# Fitting a nanobody to a group II intron maturase

How does a binder grip a surface where charged, polar and greasy side chains lie side by side? It must cover the greasy ones without burying a charge that has no partner. That is the problem posed by this largely helical site on the group II intron reverse transcriptase/maturase of Escherichia coli.

Target sequence, possibly a single domain: QNLSEAEIVLTFNAEMRGLANYYSLALDMKYKLSKLYFIWQISLFKTLANKRRSSVNKVAKSLRQNNGDLAITVQAKNGSREIEVFKLKHV

Starting nanobody: QVQLQESGGGLEQPGGSLRLSCATSGVTFGIRLLGWYRQAPGKQRELVATFNTYGEIYYADFVEGRFTISRDNAKNTVYLQMNGLRPEDTAVYYCHALRAIGGPGSYRRYWGQGTQVTVSS

Co-folded model of the target and the binder:
């Protein structure tokens, strides 16, 4: 019931990478995969928003890095560490 | 059926090393995470290290590079190599699995019985 944010992201990454591997290489599957990736990304944001008691928009903004990639930040004693959200490759 | 059995715990001196093993069975389709938690007396159970099926690894901050999680798929065994042990590492260490159980976002946790690690001061 209570997955940590690290567990959530690692689990989502594995699920999405598995789906991407299954549909790899076919051009028609790229379009379908992009739609699925978007849906999974929103689901991730909703899951994190619920855990943080925040909104999807605030979560999405907080995860976005300067280069446009997404990551969560995990607090550490001497700073912070990032766990990257799975990124679907571009053509 | 998921079954997890830990071994390798014991008593060590500060700075010492231990290697924990977790024999796994029933960890087939549906398992998303495998890893280690620990629980010291009077404290909540906390994640130590975990990996997903594609080899992405997370270590808790307190590990500070001292522990390494690994697996041997041929032996169905997950390991935690613990170096640089400190008294605050004293805890029961549990092998842990997270399994997807059908509907969206539905997961079940599985635990071993735990192995005691004691680091004397």
């Amino acid at each position: 019931q209570n997955l940590s944010e690290a567990e959530i992201v690692l689990t989502f990454n594995a699920e999405m990478r598995g789906l991407a591997n299954y549909y790899s290489l076919a051009l028609d599957m790229k379009y379908k995969l992009s739609k699925l990736y978007f849906i999974w990304q929103i689901s991730l944001f909703k899951t994190l928003a619920n855990k943080r008691r925040s909104s999807v928009n605030k979560v999405a903004k907080s995860l976005r890095q300067n280069n446009g990639d997404l990551a969560i930040t995990v607090q550490a004693k001497n700073g912070s560490r990032e766990i990257e959200v799975f990124k679907l490759k571009h053509v | 059926q998921v079954q997890l059995q830990e071994s390798g715990g014991g008593l060590e001196q500060p700075g010492g090393s231990l290697r924990l093993s977790c024999a796994t069975s029933g960890v087939t389709f549906g398992i998303r995470l495998l890893g280690w938690y620990r629980q010291a007396p009077g404290k909540q159970r906390e994640l130590v290290a975990t990996f997903n099926t594609y080899g992405e690894i997370y270590y808790a901050d307190f590990v500070e590079g001292r522990f390494t999680i690994s697996r041997d798929n041929a032996k169905n065994t997950v390991y935690l190599q613990m170096n640089g042990l400190r008294p605050e590492d004293t805890a029961v260490y549990y092998c842990h699995a997270l399994r997807a159980i059908g509907g969206p976002g539905s997961y079940r946790r599985y635990w071993g019985q735990g192995t005691q690690v004691t680091v004397s001061s």

Nothing here is measured: the structures are predictions, and every verdict on binding is inferred from them. Numbering runs sequentially along each chain, without an antibody scheme. Each mutant is compared with the parent sequence, the best design so far, and swaps are always in the binder.

## 1. L33→F/Y54→T

Problem: L33 in CDR1 rests on target E7 and L10. Y54 in CDR2 covers target A14, R17 and G18, hydrogen-bonding to the G18 backbone. What happens if a ring is added at one position and removed at the other?

Solution: Predicted affinity falls sharply, and no reliable pose emerges. Crowding at 33 or lost contact at 54 could be responsible.

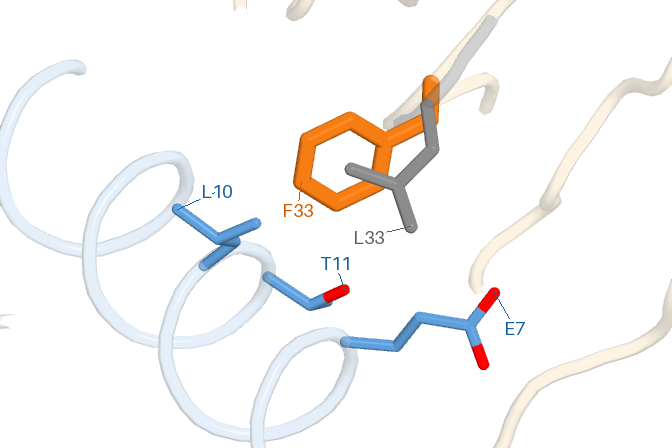
L33→F near target E7, L10 and T11, with the old side chain gray, the new one orange and target residues blue. These views use one predicted model apiece and draw its polar contacts as dashes; some don't hold up in repeat predictions, and the text doesn't count them.

## 2. L33→Y/H96→Y

Problem: L33 lies against target E7 and L10, while H96 in CDR3 only grazes E7. How do two tyrosines fare?

Solution: The mutant is far inferior by the score, with no trustworthy pose. Two bulky rings may overfill the space around target E7.

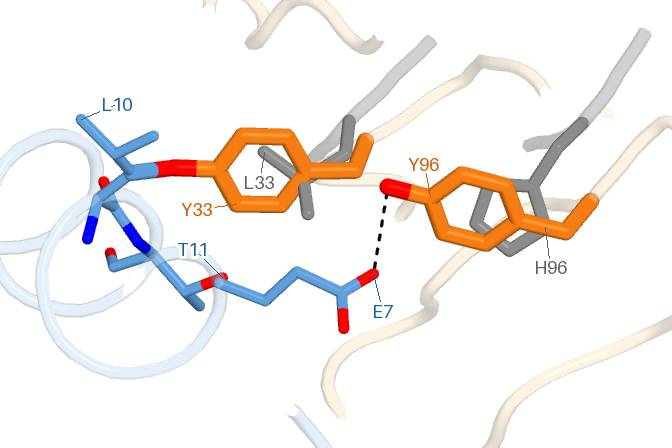
L33→Y/H96→Y near target E7, L10 and T11.

## 3. E56→W/Y59→D

Problem: In CDR2, E56 hydrogen-bonds to target N13, and the Y59 backbone to target R81. What follows from these swaps?

Solution: The pair is predicted to be strongly deleterious. D59 keeps the backbone bond and adds a salt bridge to target R81. W56 touches target N13 and F86 but loses the hydrogen bond, and binder E64 loses its bridge to target K77. These losses may outweigh the gains.

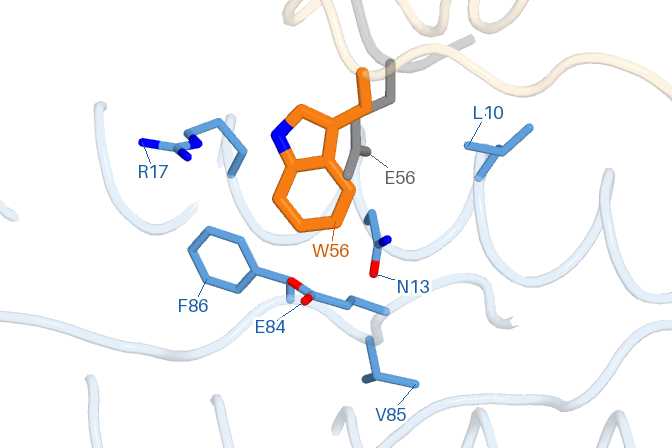
E56→W near target N13, R17 and F86.

## 4. Y58→K

Problem: Y58 in CDR2 sits on target A6, V74 and I83. What does lysine do here?

Solution: Predicted affinity falls steeply. K58 retains only I83, and binder Y59 loses its bond to target R81, although binder E56 gains a bridge to target R17. A slender, charged chain probably covers this greasy patch poorly.

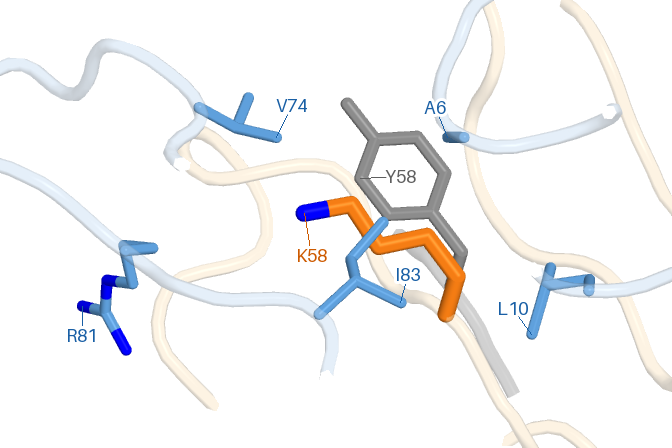
Y58→K near target A6, V74 and I83.

## 5. H96→K

Problem: H96 scarcely reaches target E7. What does a positive charge change?

Solution: The swap is predicted to be neutral. K96 bridges to E7, but binder R109 gives up its own bridge to E7 and its bond to target N2. Nearby packing also reshuffles. One salt bridge seems simply to replace another.

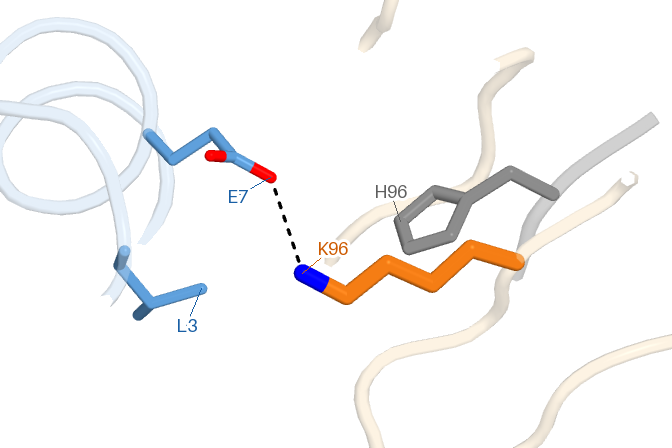
H96→K near target L3 and E7.

## 6. T53→G/Y54→I

Problem: T53 in CDR2 brushes target A14, and Y54 spans target A14, R17 and G18. How does the loop take glycine and isoleucine?

Solution: This mutant is far inferior by the score and has no dependable pose. Glycine may loosen the loop, and isoleucine has no side-chain group for hydrogen bonding, but the effects cannot be separated.

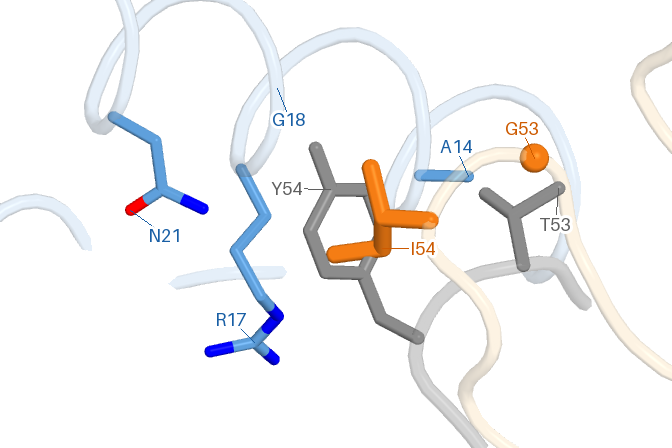
T53→G/Y54→I near target A14, R17 and G18.

## 7. T53→L/L98→A

Problem: T53 hardly meets target A14, while L98 in CDR3 leans on target L3. What if one grows and the other shrinks?

Solution: Predicted affinity holds about level, and the parent sequence stays. L53 finds no steady partner, A98 just brushes L3, and binder R109 loses its bridge to target E7. New contacts may compensate: binder Y58 bonds to target R81, and binder P104 reaches target W40 and S43.

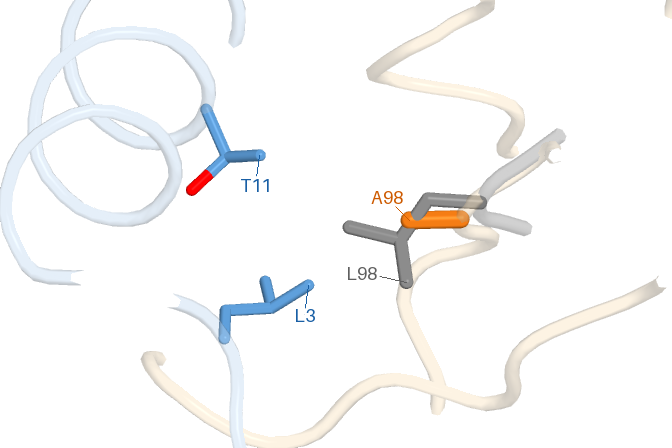
L98→A near target L3 and T11.

## 8. E56→W/H96→R

Problem: E56 bonds to target N13, and H96 lies at the edge of target E7. What do tryptophan and arginine bring?

Solution: Together they are predicted to be strongly deleterious. R96 takes over the E7 bridge from binder R109, as lysine did, while W56 leaves N13 for target L10. Since lysine was neutral and both W56 mutants fare badly, suspicion falls on the tryptophan.

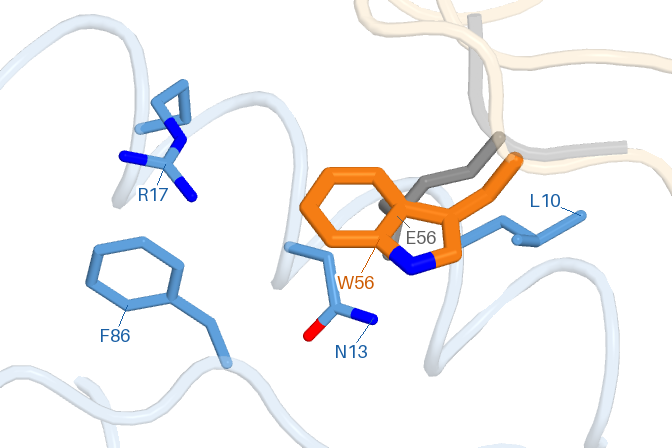
E56→W near target L10, N13 and F86.

## 9. E56→M/Y58→T

Problem: E56 holds target N13, and Y58 covers target A6, V74 and I83. How do methionine and threonine compare?

Solution: Predicted affinity falls a long way, and the pose becomes uncertain. Removing a carboxylate and a broad ring together plausibly deprives CDR2 of its footing.

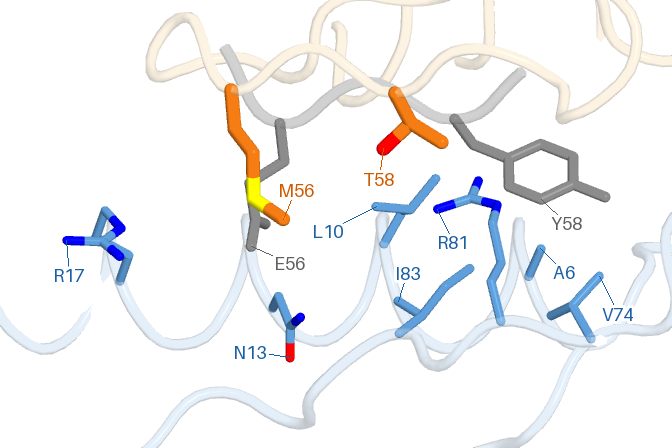
E56→M/Y58→T near target A6, N13, V74 and I83.

## 10. N52→K

Problem: N52 in CDR2 nestles against target L10 and A14, bonding to the L10 backbone. What happens with lysine?

Solution: The mutant is far inferior by the score, without a credible pose. A long, charged chain probably cannot fit where the short amide meets the helix.

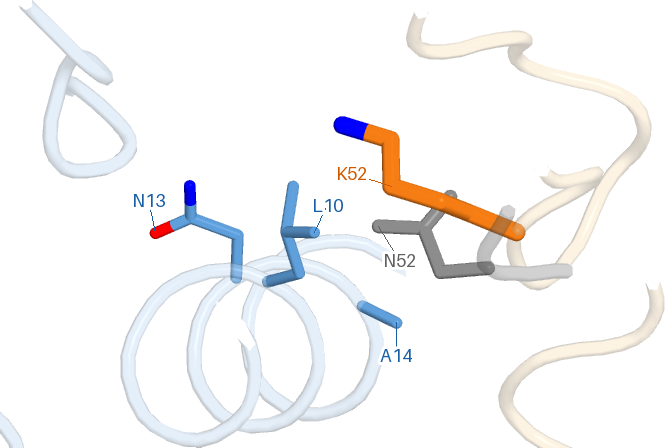
N52→K near target L10, N13 and A14.

## 11. Y54→N/Y59→D

Problem: Y54 touches target A14, R17 and G18, and Y59 bonds through its backbone to target R81. What comes of two smaller, polar residues?

Solution: Predicted affinity rises, and this becomes the parent sequence. N54 bonds to the backbone of target N13 and still touches R17, while D59 adds a salt bridge to R81. Either may supply the gain. D59 also appeared in mutant 3, which casts further suspicion on W56.

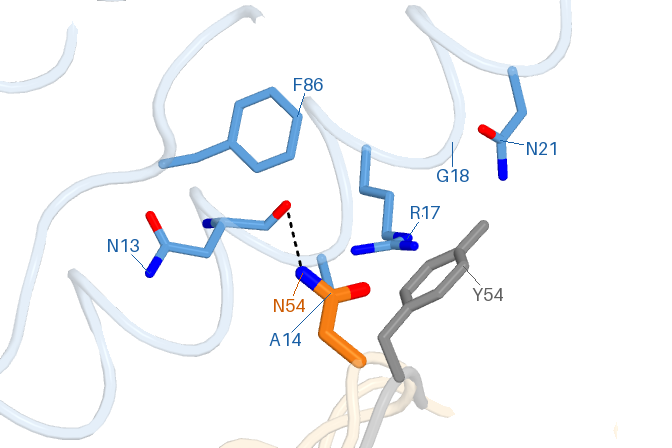
Y54→N near target N13, A14, R17 and G18.

## 12. A100→S/P104→W

Problem: Neither A100 nor P104, both in CDR3, has a steady target contact in the parent sequence. What do serine and tryptophan change?

Solution: The pair is predicted to be beneficial and is carried forward. S100 merely grazes target E15, but W104 settles among target F12, E15, L19, L36, I39, W40 and S43. Burying this mostly hydrophobic surface is the likely gain, though this mutant alone cannot show it.

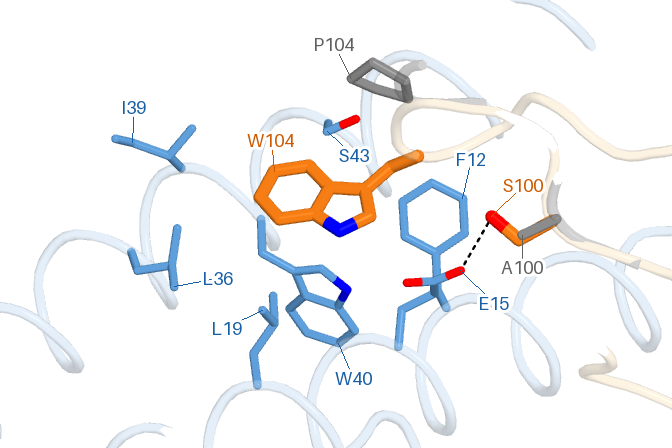
A100→S/P104→W near target F12, E15, I39 and W40, with the old binder laid onto the new pose.

## 13. L33→R/G105→S

Problem: L33 now touches target E7, L10 and T11, while G105 in CDR3 brushes target F12. How do arginine and serine fare?

Solution: Predicted affinity falls heavily, and no pose is convincing. Arginine may be too large despite the nearby acid, or the loop may need its glycine.

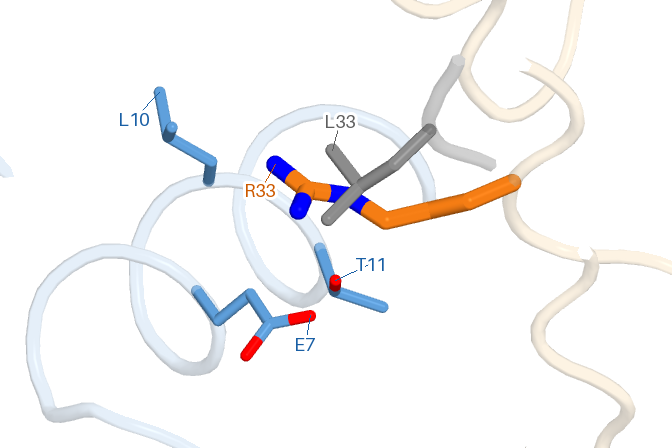
L33→R near target E7, L10 and T11.

## 14. E56→S

Problem: E56 bonds to and rests on target N13. What does a shorter polar residue do?

Solution: The swap is predicted to be strongly deleterious. S56 makes no lasting contact, binder N52 loses target L10 and A14, and binder R86 approaches the like charge of target K77. Glutamate's reach apparently helps keep CDR2 seated.

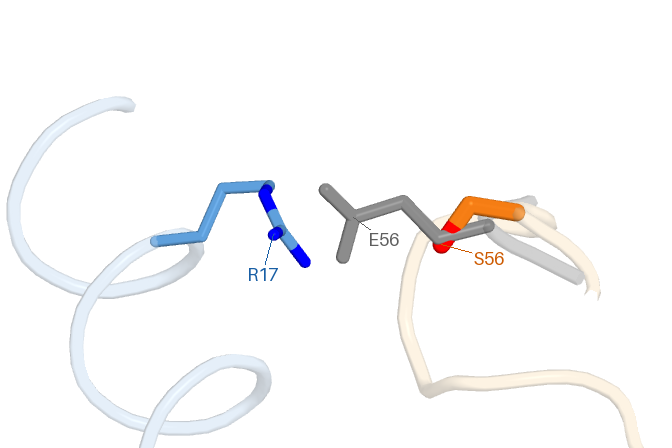
E56→S near target R17, with the old binder laid onto the new pose.

## 15. Y58→L/W104→V

Problem: Y58 covers target A6, V74, R81 and I83, and W104 lies in the patch around target F12 and W40. What happens with aliphatic side chains?

Solution: The mutant is inferior by the score. L58 keeps only A6, and V104 just skims target F12, S43 and T47. Both seem too small for their patches.

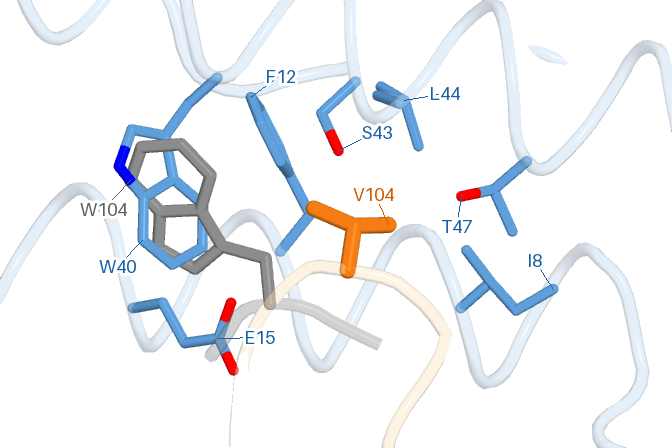
W104→V near target F12, W40, S43 and T47.

## 16. L98→N

Problem: L98 now rests on target L3 and T11. What does an amide of similar size do?

Solution: Predicted affinity rises, giving a new parent sequence. N98 keeps L3 and hydrogen-bonds to T11. Neighbouring contacts shift, and binder R32 loses its bridge to target E15. Pairing with the threonine hydroxyl plausibly explains the gain.

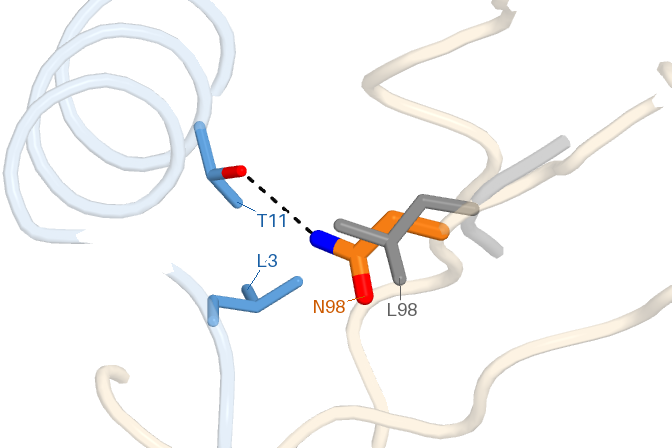
L98→N near target L3 and T11.

## 17. W104→P

Problem: W104 touches target F12, E15, L19, I39, W40 and S43. What if proline returns?

Solution: The reversion is predicted to be deleterious, so tryptophan stays. P104 reaches only W40 and S43. This single swap supports the inference that the large ring contributed to the gain in mutant 12.

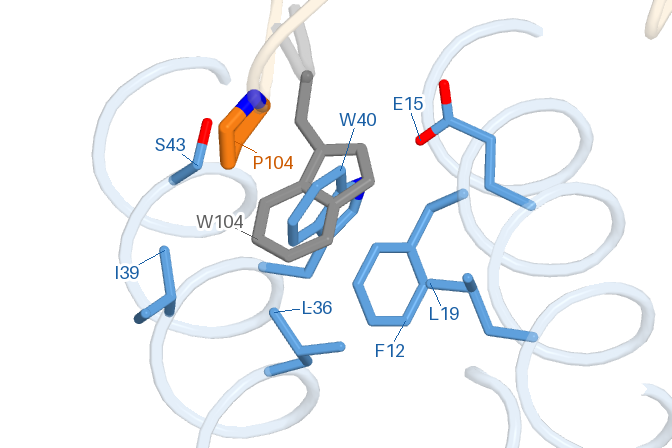
W104→P near target F12, L19, I39 and W40.

## What this target wants

The best design is mutant 16, carrying Y54→N/Y59→D/L98→N/A100→S/P104→W. It is far superior to the start by the score, and its interface is predicted with confidence.

Final sequence: QVQLQESGGGLEQPGGSLRLSCATSGVTFGIRLLGWYRQAPGKQRELVATFNTNGEIYDADFVEGRFTISRDNAKNTVYLQMNGLRPEDTAVYYCHANRSIGGWGSYRRYWGQGTQVTVSS

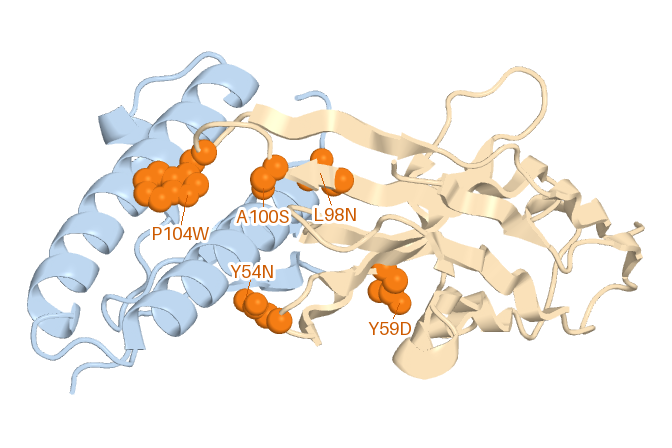
The final complex, with the target pale blue, the binder pale orange and side chains that differ from the start as orange spheres.

The predictions favor broad aromatic side chains on the greasy patches: binder W104 by target F12, L19, I39 and W40, and binder Y58 on target A6, V74 and I83. They also favor well-placed polar groups, with binder N52 at the target L10 backbone, E56 at target N13 and N98 at target T11. Binder N54 at the target N13 backbone and D59 at target R81 are supported as a pair, and S100, which ends up bonded to target E15, is never tested alone.

The predictions argue against shrinking binder positions 58 or 104, replacing E56, or putting lysine at 52 or 58. Larger residues at 33 look risky, though each came with a second swap. An added salt bridge offers little predicted gain when it merely displaces another.